Scientist: The target is a bacterial BlaI/MecI/CopY family transcriptional regulator: MEKYYFTFDPRQKGLRKIFGDLEADIMEILWSNGRLTVREVFEKLKHKRRIAYTTVMTVMTRLAQKEILRKIKDGNAFIYEPVLTREKFSQTTSQAVLDGLLADFSSPLLSQLVDSLEKEDPKKILELSKLITAKLKKQK

The starting design is an 80-residue minibinder: SWADNLTEAEFNRIEELLQRIAAAAAEADADDDADLDFEEEDIEDLLRYMPYEEFKEFLRRLGGRYARRILRYAERRRAQ

Predicted starting complex, target first:
């Protein structure tokens, strides 16, 4: 729980809730393409945005220092790959955020979560009720 | 891009040099007694292939006394 390597911003969408824009783009490139060098990531990014090679290198080095990427020497080059799959990273991150919120849990927090879910999509309240019911049936 | 004109070996050399500079800069920030020497030939190699403005921006983002020492060298070199 206490070893988070990222800042959470709930106003952002998807990966950007956890990462800055550049980090999110880099992670998506690596999850989609497998292991790549900094040069290969840079080449894919420069079609999307104006960016310097050294900026990409610095960010990928920091992601490896945070153990979000694994840096591997392959001959005279360094290749980088995500430590977790996209799905496992998302699951682990969502669980960590949830655990953090529940650690300071109060009944008002639960009410706020239900209200927010109802505002977003009222059908999700019904889905949540079904999930809770299924969980309760599995209790011995 | 400037990288497009490099062989794979040349590019890997440049990347290795940039990562070495970044590591030395971090060491200098953590240790007041760190050796601030750098190989002038390595800087010349970087500047042969890498745009000066991009290398300057890299050094400015690193910051600290090691990066400033290299930046001052590169500026004197360019003024010639």
């Amino acid at each position: 729980m206490e070893k988070y390597y990222f800042t959470f911003d709930p106003r952002q969408k998807g990966l950007r809730k956890i990462f800055g824009d550049l980090e999110a783009d880099i992670m998506e490139i690596l999850w989609s393409n497998g292991r790549l060098t900094v040069r290969e990531v840079f080449e894919k990014l420069k079609h999307k945005r104006r960016i310097a090679y050294t900026t990409v290198m610095t960010v990928m080095t920091r992601l490896a220092q945070k153990e979000i990427l694994r840096k591997i020497k392959d001959g005279n080059a360094f290749i980088y790959e995500p430590v977790l799959t996209r799905e496992k990273f998302s699951q682990t991150t969502s669980q960590a955020v949830l655990d953090g919120l529940l650690a300071d849990f109060s009944s008002p927090l639960l009410s706020q979560l239900v209200d927010s879910l109802e505002k977003e999509d009222p059908k999700k309240i019904l889905e949540l009720s079904k999930l809770i019911t299924a969980k309760l049936k599995k209790q011995k | 891009s400037w990288a497009d004109n490099l062989t794979e070996a040349e590019f890997n050399r440049i990347e290795e040099l940039l990562q070495r500079i970044a590591a030395a800069a971090a060491e200098a920030d953590a240790d007041d007694d760190a050796d601030l020497d750098f190989e002038e030939e390595d800087i010349e190699d970087l500047l042969r292939y890498m745009p000066y403005e991009e290398f300057k921006e890299f050094l400015r983002r690193l910051g600290g006394r090691y990066a400033r020492r290299i930046l001052r060298y590169a500026e004197r070199r360019r003024a010639q």

What is the site like?

Colleague: It is mostly helical, including the target's Arg39, Phe42, Tyr53, Thr54, Met57 and Gln65, with Lys71, Phe78 and Tyr80 on strands. All the structures and binding effects here are computed, not measured. Each design is compared with its parent, the best design so far.

Scientist: What do E15D and Q19S, in the binder's first helix, do to complex formation?

Colleague: It is predicted to be disfavoured, so the parent stays. Glu15 lies against the target's Val38 and Tyr53 and hydrogen-bonds to that tyrosine, whereas Asp15 meets Met57 instead. Gln19 hydrogen-bonds to the target's Lys71 and Tyr80 and rests on Phe78; serine keeps only the lysine. The shorter side chains probably lack the reach.

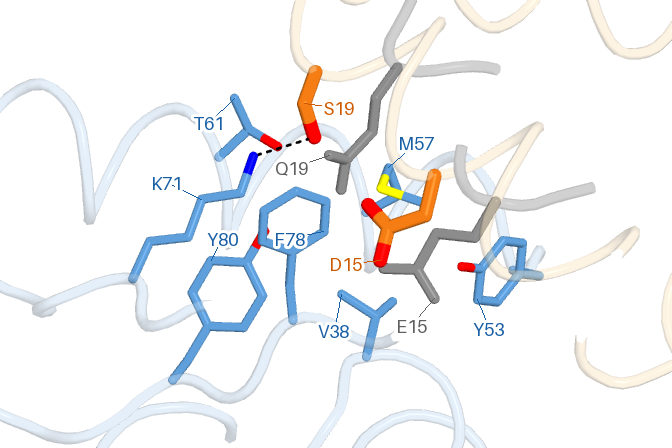
Q19S and E15D near the target's Tyr53, Lys71 and Tyr80, with old side chains gray, new ones orange and target residues blue. The close-ups each come from a single predicted structure, whose polar contacts are dashed; the description keeps to bonds found in a majority of the models.

Scientist: What is the expected effect of E15D with Q19M?

Colleague: They are expected to diminish binding, and neither is kept. No reliable pose emerges. Methionine has length but lacks glutamine's hydrogen-bonding amide, though the shortened Asp15 could also be responsible.

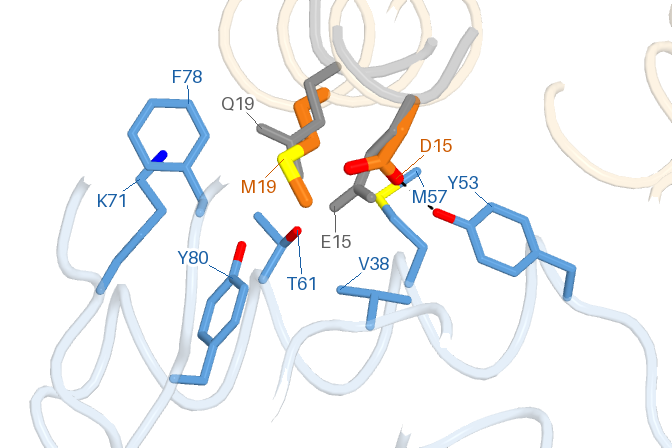
Q19M and E15D with the target's Val38, Tyr53, Lys71 and Tyr80.

Scientist: Should E8L with E15I, both in the first helix, count as a gain of binding?

Colleague: No, a large loss is predicted, and the parent stands. The pose is uncertain, but these hydrocarbon side chains can replace neither Glu8's salt bridge to the target's Arg39 nor Glu15's hydrogen bond to Tyr53.

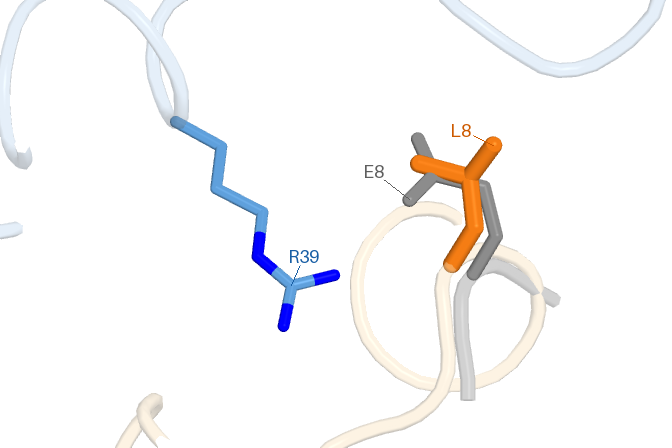
E8L beside the target's Arg39, with the variant laid onto the parent's pose.

Scientist: What consequence does L18R, further along that helix, have?

Colleague: Predicted binding becomes much weaker, so leucine stays. Leu18 nestles against the target's Tyr53 and Met57. Arginine's placement is unresolved, but a charge plausibly fits that nonpolar patch poorly.

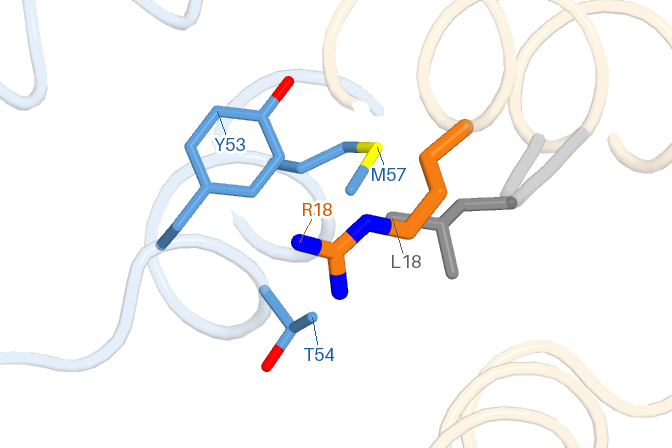
L18R with the target's Tyr53, Thr54 and Met57.

Scientist: Is Q19R worth pursuing together with R61I, in the binder's third helix?

Colleague: No, it is predicted to bind worse and is set aside. There is no dependable structure. Arg19 would bring positive charge near the target's Lys71, while isoleucine cannot make Arg61's hydrogen bonds to the target's Thr54 and Thr55. Either edit could contribute.

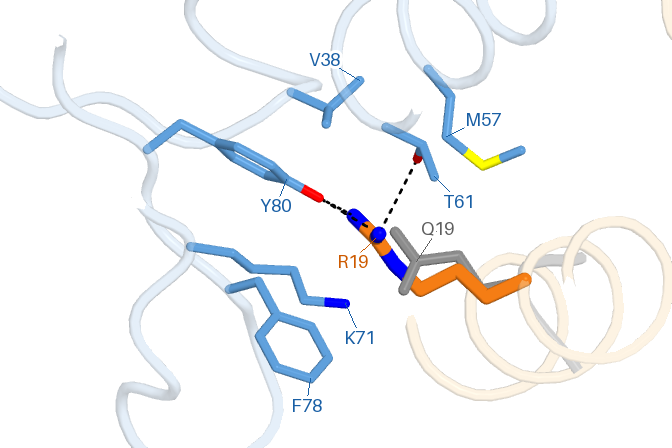
Q19R with the target's Lys71, Phe78 and Tyr80.

Scientist: With L6Y in the binder's opening loop and E8M just beyond, is it stronger or weaker than the parent?

Colleague: A much weaker binder is predicted, so the parent remains. Leu6's backbone and Glu8's carboxylate both engage the target's Arg39. Methionine removes the charge and tyrosine might disturb the loop, but without a trustworthy pose that is conjecture.

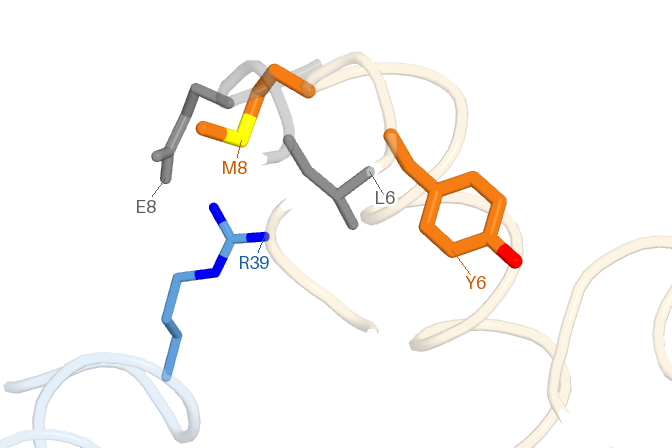
E8M and L6Y beside the target's Arg39.

Scientist: How do A3V, in that loop, and Q19A affect complex formation?

Colleague: It is predicted to be disfavoured, and the pair is dropped. Val3 retains alanine's backbone hydrogen bond to the target's Arg39 and adds side-chain contact with Arg39 and Tyr53. Ala19, however, only grazes the target's Met57 and Lys71, and the binder's Glu15 lets go of Tyr53. Those losses seem to outweigh the added packing.

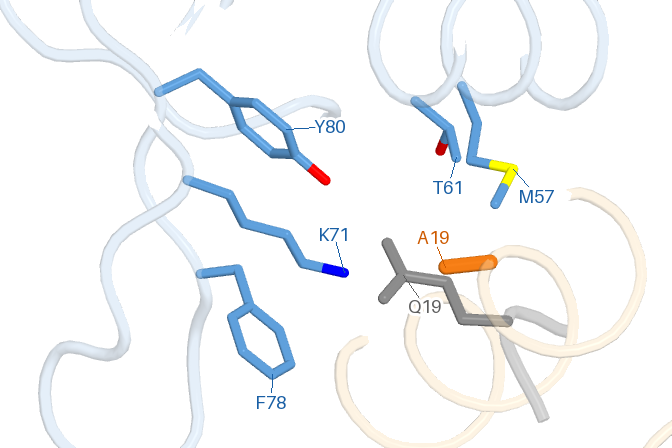
Q19A with the target's Met57, Lys71, Phe78 and Tyr80.

Scientist: What should I expect from S1D, at the binder's very tip?

Colleague: Essentially no effect on binding is expected, so serine stays. It merely brushes the target's Phe42 and Lys46, and aspartate just skims Phe42, forming no salt bridge.

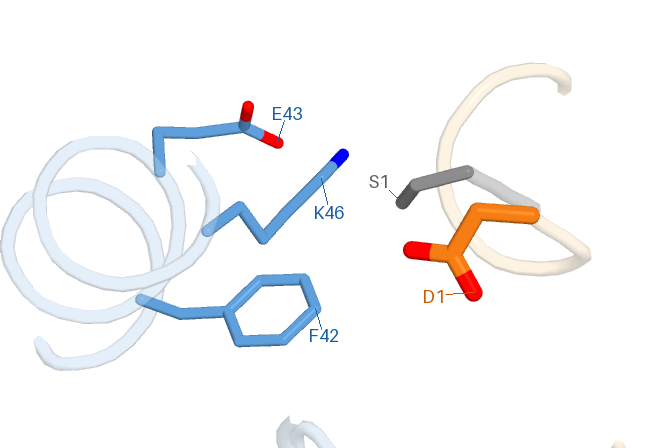
S1D near the target's Phe42, Glu43 and Lys46.

Scientist: Does A3V with F58W, in the third helix, gain binding?

Colleague: Yes, a gain is predicted, and this becomes the parent. Valine keeps the backbone hydrogen bond and spreads its branched side chain over the target's Arg39, Phe42 and Tyr53. Trp58 covers the target's Thr54 and Met57 as phenylalanine does, and the binder's Glu54 gains a hydrogen bond to Thr54. This design cannot separate the two edits.

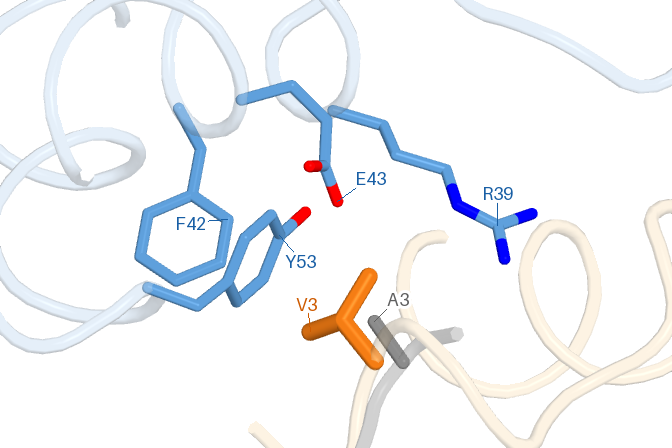
A3V with the target's Arg39, Phe42, Glu43 and Tyr53.

Scientist: What follows from A26L, in the first helix, with W58F?

Colleague: Predicted binding becomes stronger, and both edits carry forward. Ala26 has no lasting contact, while leucine reaches the target's Gln65, probably extending the buried surface. The restored Phe58 touches Thr54, though no longer Met57. Tryptophan is therefore dispensable here, and the new parent differs from the start only by A3V and A26L.

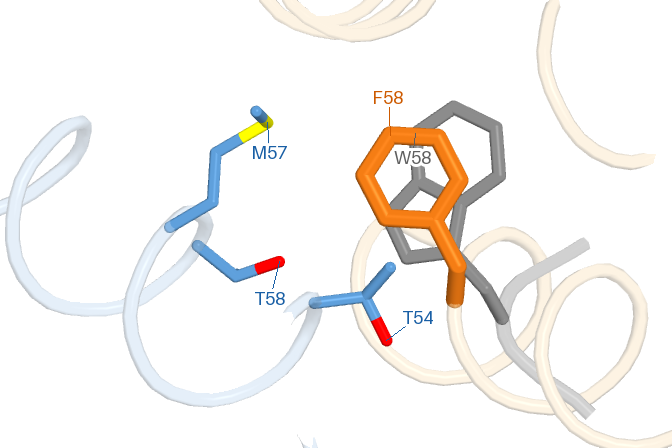
W58F with the target's Thr54, Met57 and Thr58.

Scientist: Are F11W and Q19N, both in the first helix, worth pursuing?

Colleague: No, the design is predicted to bind worse, so the parent holds. Trp11 sits against the target's Arg39 and Tyr53 just as Phe11 does, and Asn19 keeps glutamine's partners. Nearby, the binder's Val3 leaves Tyr53 for Phe42, and Leu18 leaves Met57 for Tyr53. The contacts give no clear explanation.

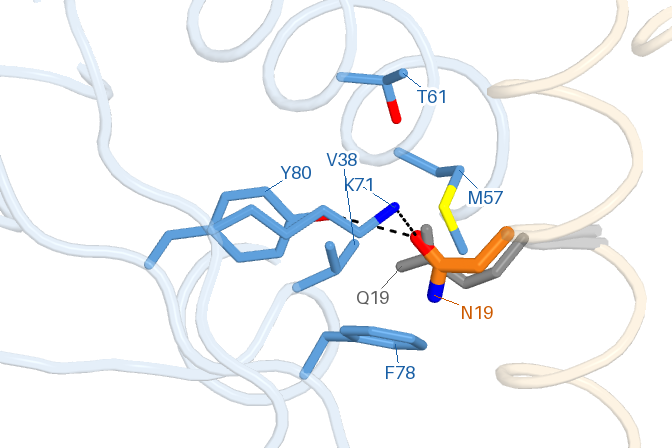
Q19N with the target's Met57, Lys71, Phe78 and Tyr80.

Scientist: Do L26E and R61E make a stronger binder or a weaker one?

Colleague: A weaker one is predicted, and neither is retained. Glu26 swaps leucine's packing for a hydrogen bond to the target's Gln65. Glu61 rests against the target's Thr58, giving up arginine's hydrogen bond to Thr55 and backbone link to Arg62. The binder's Glu8 also loses its salt bridge. Placing charges against neutral surface may cost more in shed water than it returns.

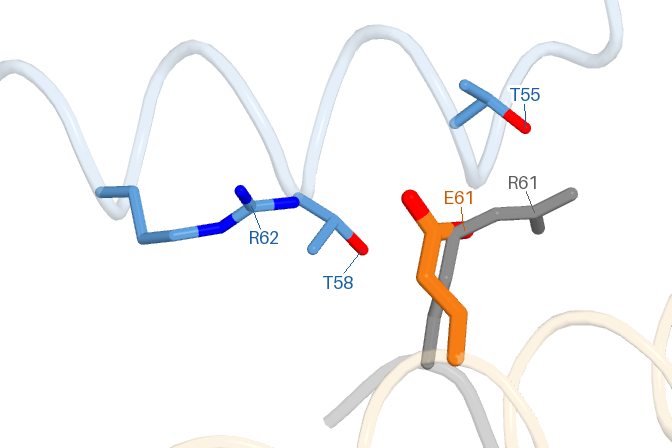
R61E with the target's Thr55, Thr58 and Arg62.

Scientist: How does complex formation respond to E8D with F58M?

Colleague: It is predicted to be about unaffected, so the parent continues. The shorter Asp8 scarcely reaches the target's Arg39, losing the salt bridge, while flexible Met58 keeps Thr54 and adds Met57. The effects may cancel, or both may be small.

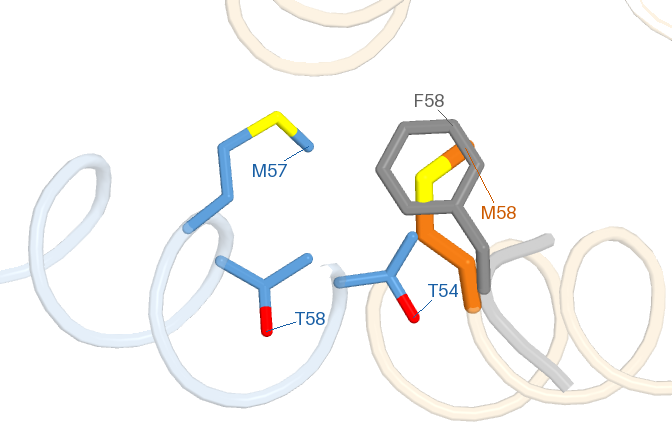
F58M with the target's Thr54, Met57 and Thr58.

Scientist: What is the expected effect of E8W with Q19E?

Colleague: They are expected to diminish binding greatly, and both are discarded. Trp8 gives up the salt bridge to the target's Arg39 and finds no stable partner. Glu19 preserves glutamine's packing and Tyr80 hydrogen bond, and forms a salt bridge with the target's Lys71. Meanwhile the binder's Glu54 loses hold of the target's Thr54. The new charge pair apparently cannot compensate, and may itself be costly to bury.

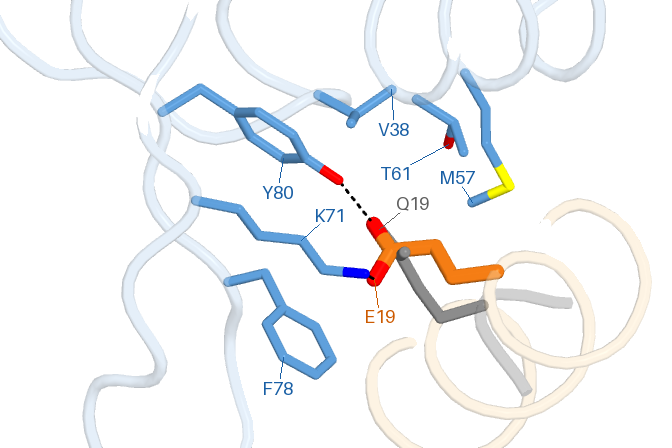
Q19E with the target's Met57, Lys71, Phe78 and Tyr80.

Scientist: Is R61N alone a gain-of-binding edit?

Colleague: Yes, it is predicted to gain binding, and it becomes the parent. Asparagine gives up arginine's contacts with the target's Thr55 but retains the backbone hydrogen bond with Arg62, and the binder's Glu54 now meets the target's Ala52. Removing a long, positive side chain near Arg62 may help, although the contacts alone do not account for the gain.

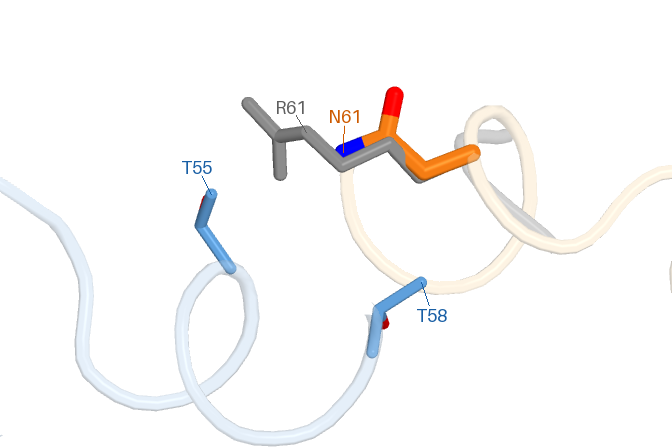
R61N with the target's Thr55 and Thr58.

Scientist: What consequence do F11I and Q19E have?

Colleague: Predicted binding becomes much weaker, so the parent is kept. Ile11 still touches the target's Arg39 but loses Tyr53, which the aromatic ring reaches. Glu19 pairs with the target's Lys71 and turns to Thr61, abandoning Met57, Phe78 and Tyr80. A salt bridge again seems a poor substitute, though the edits' shares are unknown.

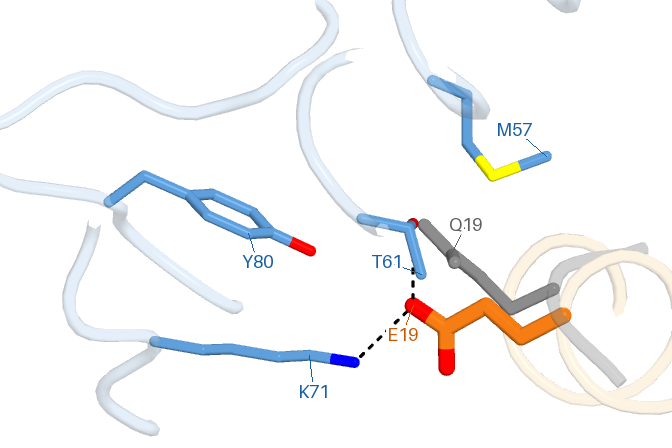
Q19E with the target's Met57, Thr61, Lys71 and Tyr80, with the old binder laid onto the new pose.

Scientist: Which design comes out best overall?

Colleague: The one carrying A3V, A26L and R61N, predicted to bind far better than the start, with a confidently modelled interface: SWVDNLTEAEFNRIEELLQRIAAAALEADADDDADLDFEEEDIEDLLRYMPYEEFKEFLRNLGGRYARRILRYAERRRAQ

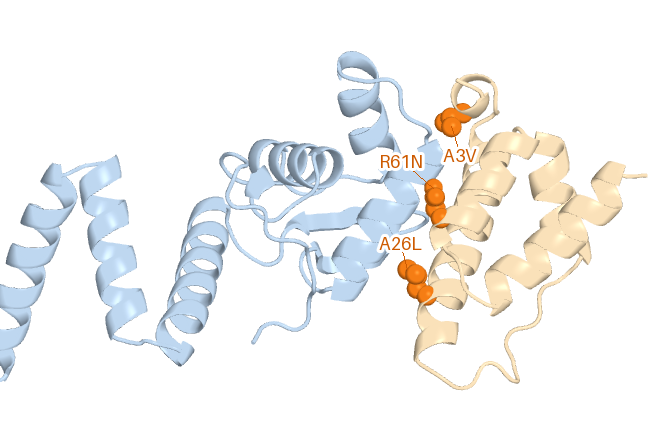
The final complex, target pale blue and binder pale orange, with side chains that differ from the start as orange spheres.

Scientist: So what does this target want from a binder?

Colleague: The predictions favor nonpolar cover around the target's Arg39, Tyr53 and Met57, supplied by the binder's Trp2, Val3, Phe11 and Leu18, with Leu26 extending to the target's Thr61 and Gln65. Binder position 58 wants a sizeable hydrophobic side chain against Thr54, but appears flexible about which.

Among the binder's polar residues, they favor Glu15 for the target's Tyr53, Gln19 for Lys71 and Tyr80, and neutral Asn61 near Arg62. Asp4 pairs with the target's Lys46 and Glu54 hydrogen-bonds around Thr54, though neither is edited. Position 8 seems best left acidic, even though its salt bridge comes and goes.

They argue against arginine at 18, hydrophobic residues at 8, and replacing Phe11, Glu15 or Gln19. Only the first of those warnings rests on a single edit; the others come from pairs.